# Editing a minibinder against an isochorismatase-like protein

The target was a bacterial isochorismatase-like domain-containing protein.

Target sequence: MDGKKIGLLRLENCCLHLVDLQESLMVQIHGKDRVVATTRLMLQFARIIKLPIIANTQYKKGLGPYVADLESMMGDIPRPDKVEFGALANGPTRELYASLPESVTTVILCGVESHICIYQTAVGILALGKTPWIVADGVSSRDVGNHQLALQRLRDLGAVIGPSEMIIYELLGRAGTPTFKEVLPLIIGHSA

Starting binder sequence: SSLSPALREFLRIFMRAAERLEAALRTQSPSSPEVQRLKRLVREWSELLVAAFVDEEDEDTKSIVNEIYRAARNPDSPETAARIARLLRELL

All structures and outcomes here were predicted, not measured, and real binding may differ.

## Round 1: Ala52 to Arg

Ala52, in the binder's second helix, only grazed the target's Gly176, Phe180, Lys181 and Leu184. With arginine there, the variant ranked far worse than the starting design. No reliable bound arrangement emerged, perhaps because a long, charged side chain could not fit among those neighbours.

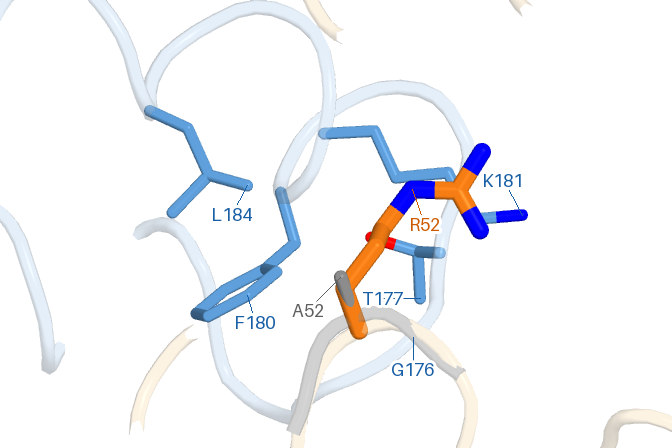
Ala52 to Arg laid onto the earlier pose, with the old side chain gray, the new one orange and target residues, including Phe180, Lys181 and Leu184, blue. The close-ups each come from a single predicted structure, whose polar contacts are dashed; the text follows the consensus of the predictions, so the two can differ.

## Round 2: Leu7 to Ile, Ile13 to Arg, Leu48 to Val

In the binder's first helix, Leu7 brushed target Lys181 and Leu184, and Ile13 rested on target Ile188. In the second, Leu48 met target Leu184. Together the edits were predicted to be very harmful. The binder could not be placed with confidence. A charge facing Ile188 or a shorter side chain at 48 might have spoiled the nonpolar packing.

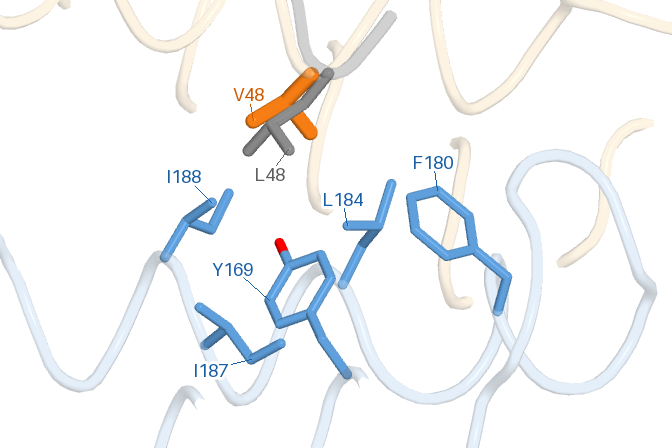
Leu48 to Val beside target Phe180, Leu184 and Ile187.

## Round 3: Arg37 to Ile, Trp45 to Leu, Ala52 to Thr

Along the binder's second helix, Arg37 hydrogen-bonded to the backbone of target Ala192, Trp45 lay against target Ile188 and Ala192, and Ala52 skimmed the patch around target Phe180. The modelled interface deteriorated sharply, leaving no dependable pose. The lost hydrogen-bond donor, the lost ring or added bulk at 52 could each have contributed.

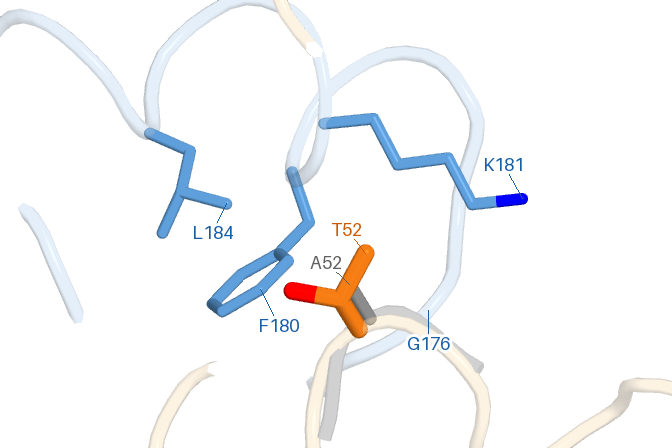
Ala52 to Thr among target Gly176, Phe180, Lys181 and Leu184.

## Round 4: Ile13 to Leu, Leu48 to Phe, Ala52 to Thr

The binder's Ile13 and Leu48 contacted target Ile188 and Leu184, respectively, and its Ala52 lightly touched Leu184 too. This combination ranked far worse. Its placement was uncertain, possibly because positions 48 and 52, a helical turn apart, had both grown.

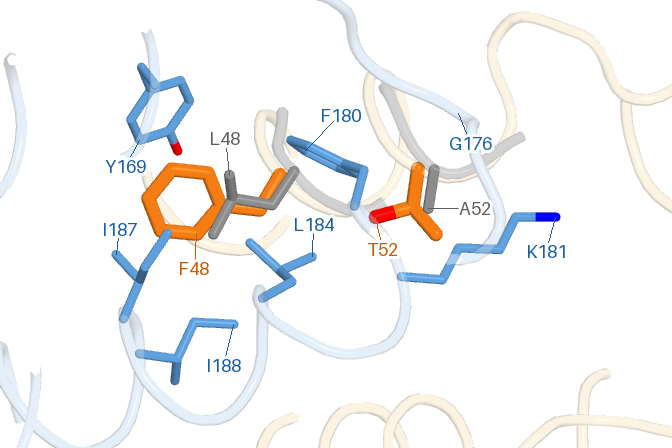
Leu48 to Phe and Ala52 to Thr near target Phe180, Leu184 and Ile187.

## Round 5: Glu9 to Met, Phe10 to Met, Asp55 to Glu

In the binder's first helix, Glu9 leaned on target Pro185, and Phe10 covered target Leu184 and Ile188. Asp55, in a binder loop, formed a salt bridge with target Arg174. The edits were predicted to diminish binding greatly. No convincing complex was found, so there were no contacts to show which edit mattered.

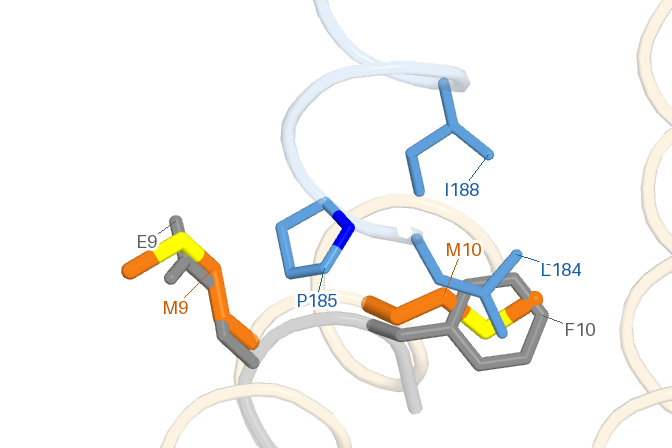
Glu9 to Met and Phe10 to Met facing target Leu184, Pro185 and Ile188.

## Round 6: Leu48 to Val, Ala51 to Tyr, Val54 to Tyr

Binder Leu48 sat against target Leu184, and binder Val54, in the loop, against target Ala175. Between them, Ala51 touched target Phe180 and shared a backbone hydrogen bond with target Gly176. The variant ranked far worse and had no trustworthy pose. The two tyrosines may have kept the backbones apart, although the shortening at 48 could also have hurt.

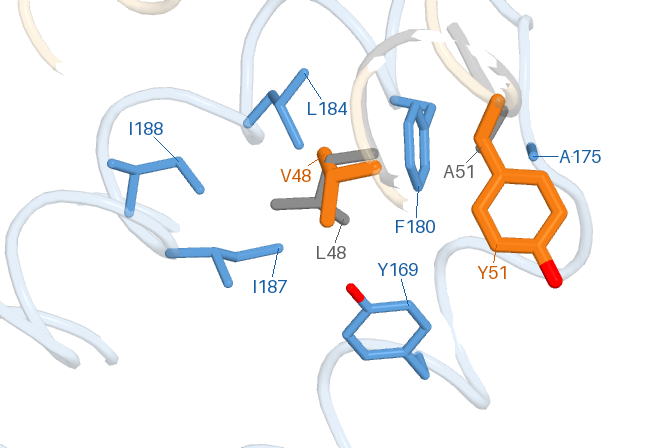
Ala51 to Tyr and Leu48 to Val with target Ala175, Phe180 and Leu184.

## Round 7: Phe10 to Ile

Binder Phe10, whose ring lay over target Leu184 and Ile188, was now edited alone. Isoleucine was predicted to be very harmful, and the binder's position became unreliable. Its side chain branches next to the backbone, which may have fitted poorly at this point in the helix.

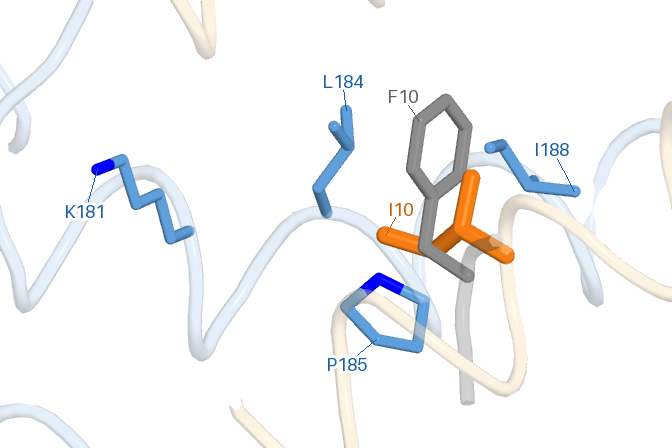
Phe10 to Ile opposite target Leu184, Pro185 and Ile188.

## Round 8: Ala6 to Phe, Glu9 to Ile, Ile13 to Thr

On the binder's first helix, Ala6 contacted target Glu182 and Pro185, Glu9 met the same proline, and Ile13 met target Ile188. The result ranked worse than the starting design. The new residues kept those partners, and binder Trp45 gained a hydrogen bond to target Ser191, so the contacts did not explain the decline.

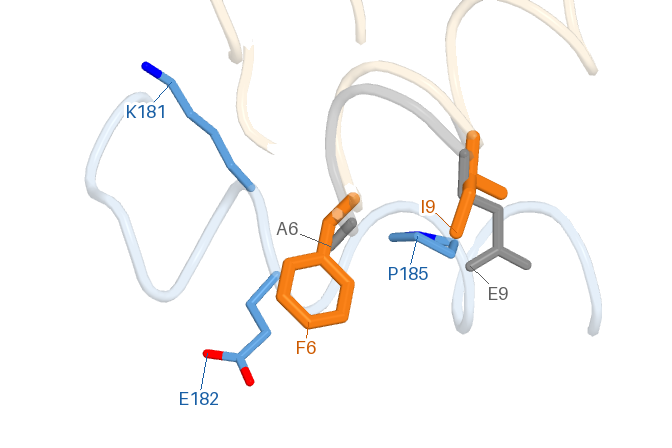
Ala6 to Phe and Glu9 to Ile beside target Lys181, Glu182 and Pro185.

## Round 9: Ala52 to Leu

The starting design was still the best design so far, with its Ala52 just reaching target Gly176, Phe180, Lys181 and Leu184. With leucine, the modelled interface deteriorated severely and no credible pose remained. Since a nonpolar replacement fared like arginine, size seemed a likelier cause than charge.

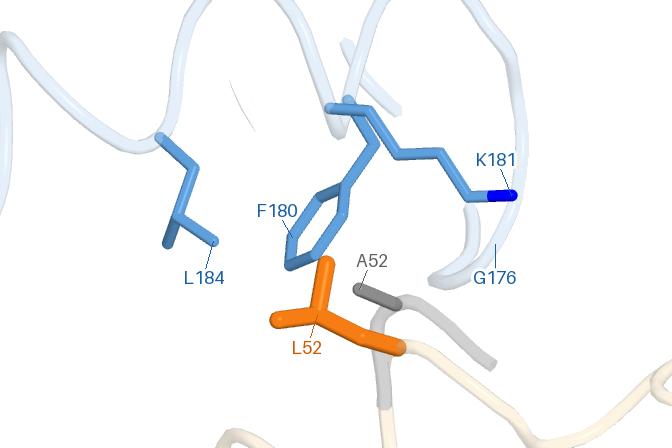
Ala52 to Leu amid target Gly176, Phe180, Lys181 and Leu184.

## Round 10: Phe10 to Ala

This edit removed the binder ring that covered target Leu184 and Ile188. It was predicted to boost binding and was carried forward in the best design so far. Ala10 nestled against target Leu184 and Pro185, and binder Trp45 gained a hydrogen bond to target Ser191. Small, helix-favoring alanine may have let the helices settle together. Size alone was not the explanation, since isoleucine, also smaller than phenylalanine, had fared badly.

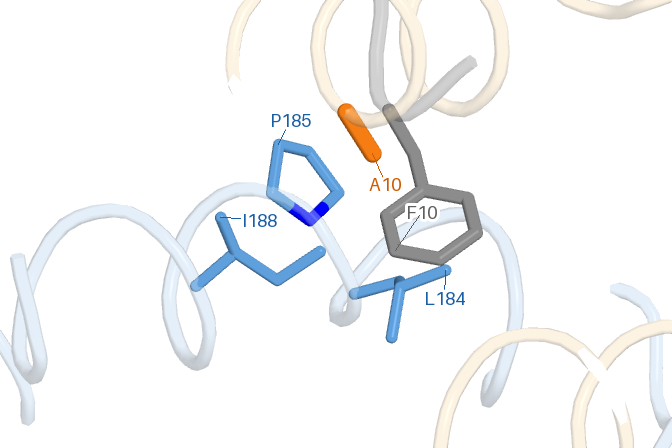
Phe10 to Ala next to target Leu184, Pro185 and Ile188.

## Round 11: Leu48 to Phe

In the Ala10 design, binder Leu48 still pressed against target Leu184. Phenylalanine ranked far worse and was dropped. The ring reached target Leu184 and Ile187, while binder Leu41 picked up target Ala192. These added contacts did not account for the loss, though the rigid ring may have strained the fit.

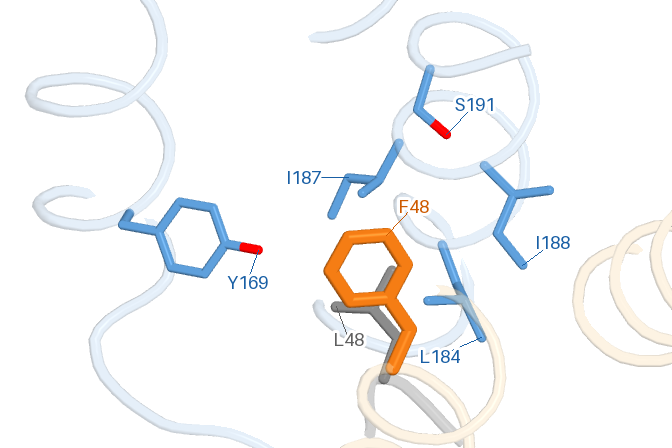
Leu48 to Phe near target Leu184, Ile187 and Ile188.

## Round 12: Leu7 to Glu, Ile13 to Leu, Trp45 to Phe

Binder Leu7 now lay against target Lys181, and binder Ile13 against target Ile188. Binder Trp45 contacted target Ile188 and Ala192 and hydrogen-bonded to target Ser191. The modelled interface improved, and all three edits joined Ala10 in the best design so far.

Glu7 kept the contact with Lys181 and added a salt bridge to it. Leu13 spanned target Pro185 and Ile188, while Phe45 fitted against Ile188, Ser191 and Ala192 without the hydrogen bond. Binder Leu48 also reached target Ile187. Charge pairing and a better nonpolar fit were plausible reasons, but no edit could be credited alone.

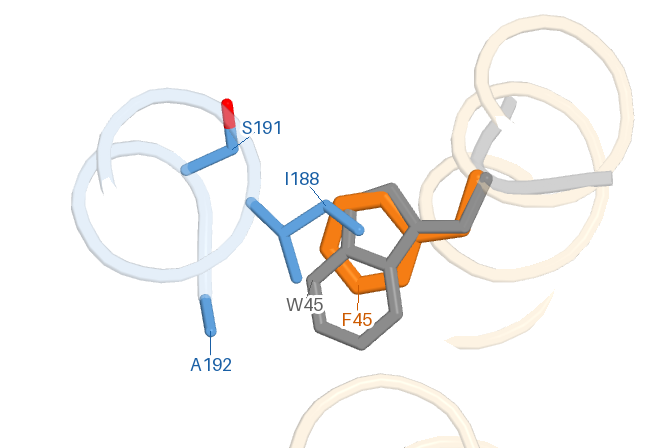
Trp45 to Phe alongside target Ile188, Ser191 and Ala192.

## Round 13: Glu44 to Lys, Ala52 to Lys, Asp55 to Glu

On the binder's second helix, Glu44 grazed target Ser191, and Ala52 now rested on target Phe180. Binder Asp55 still paired with target Arg174. The edits were predicted to diminish binding steeply, and no well-defined complex resulted. Crowding by Lys52 would fit earlier rounds, though the other edits may have contributed.

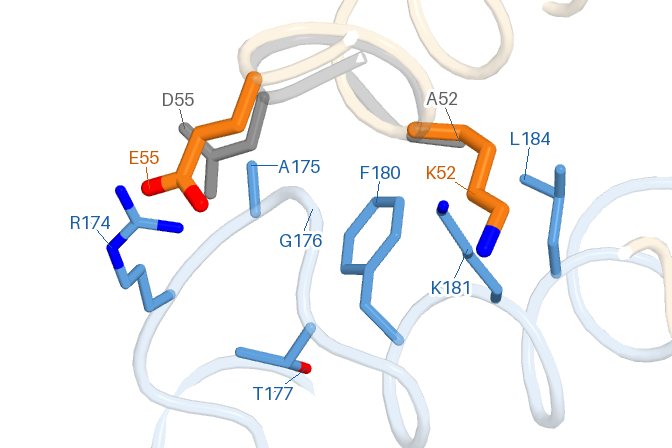
Ala52 to Lys and Asp55 to Glu laid onto the earlier pose, with target Arg174, Phe180 and Lys181.

## Round 14: Val54 to Glu

Val54, in the binder's loop, made a nonpolar contact with target Ala175. Glutamate was predicted to be highly harmful. It only brushed target Arg174 and Ala175 and formed no salt bridge, so it probably gave up useful packing without a compensating charge pair.

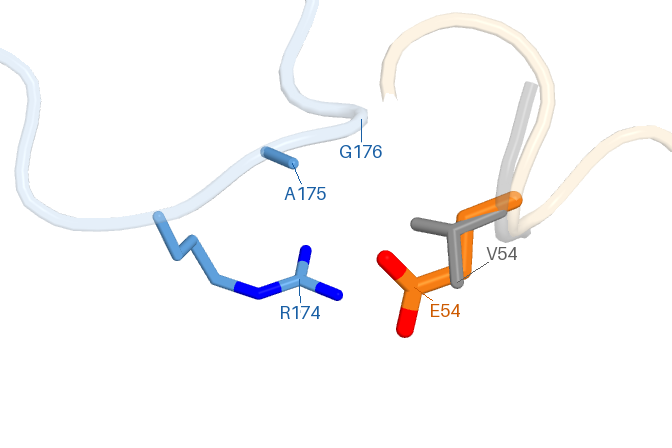
Val54 to Glu by target Arg174, Ala175 and Gly176.

## Round 15: Leu92 to Met

Leu92, at the binder's C-terminus, had no lasting contact with the target. The edit was predicted to be harmless but brought no clear gain and was not kept. Methionine made no steady contact either, which probably explained the indifference.

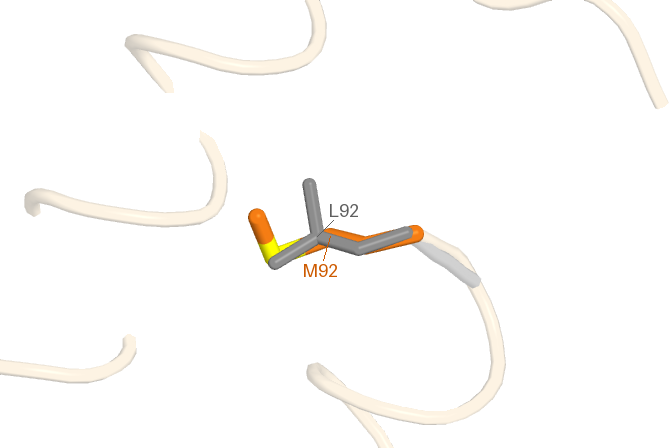
Leu92 to Met, with no target residue near enough to be drawn.

## Round 16: Glu7 to Arg, Phe14 to Leu, Leu48 to His

Binder Glu7 formed the salt bridge with target Lys181, Phe14 on the same helix skimmed target Ile188, and binder Leu48 contacted target Ile187. The variant ranked far worse than the best design so far and could not be reliably positioned. Arginine may have repelled Lys181, and polar histidine may have suited the nonpolar patch poorly.

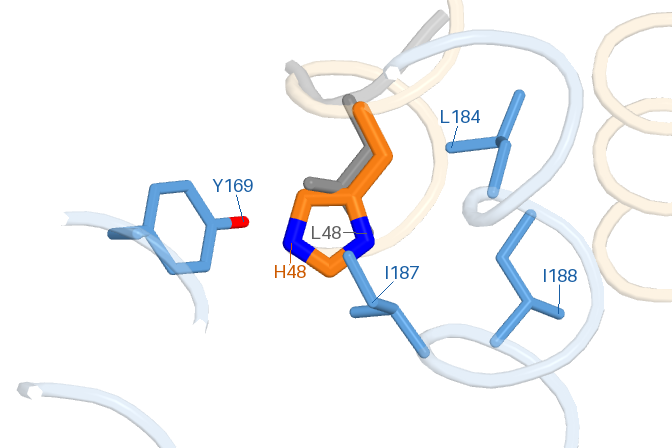
Leu48 to His laid onto the earlier pose, with target Leu184, Ile187 and Ile188.

## The final design

The best design overall came from round 12 and carried Leu7 to Glu, Phe10 to Ala, Ile13 to Leu and Trp45 to Phe. It ranked far better than the start, and its interface was predicted with confidence.

Final binder sequence: SSLSPAEREALRLFMRAAERLEAALRTQSPSSPEVQRLKRLVREFSELLVAAFVDEEDEDTKSIVNEIYRAARNPDSPETAARIARLLRELL

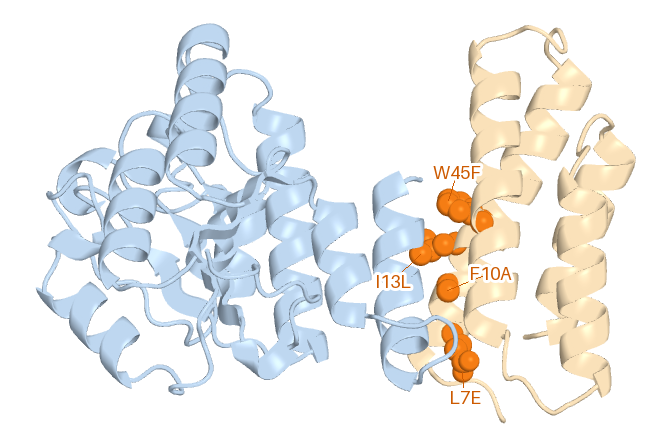
The whole final complex, with the target pale blue, the binder pale orange and the side chains that differ from the start as orange spheres.

## What this target wants from a binder

The predictions favored a closely fitted nonpolar face against the target's Phe180, Leu184, Pro185, Ile187 and Ile188. On the binder, single edits supported alanine at 10 and 52, leucine at 48, and valine at 54 against target Ala175. Leu13, Phe45 and an acidic Glu7 opposite target Lys181 were favored as a group. Binder Ala6 and Glu9 against target Pro185, the backbone bond from binder Ala51 to target Gly176, and the salt bridge from binder Asp55 to target Arg174 all persisted, though none was tested alone.

The predictions disfavored enlarging binder position 52, and placing isoleucine at 10, phenylalanine at 48 or glutamate at 54. Extra bulk or extra contacts did not by themselves improve the modelled interface, and fit appeared to matter more.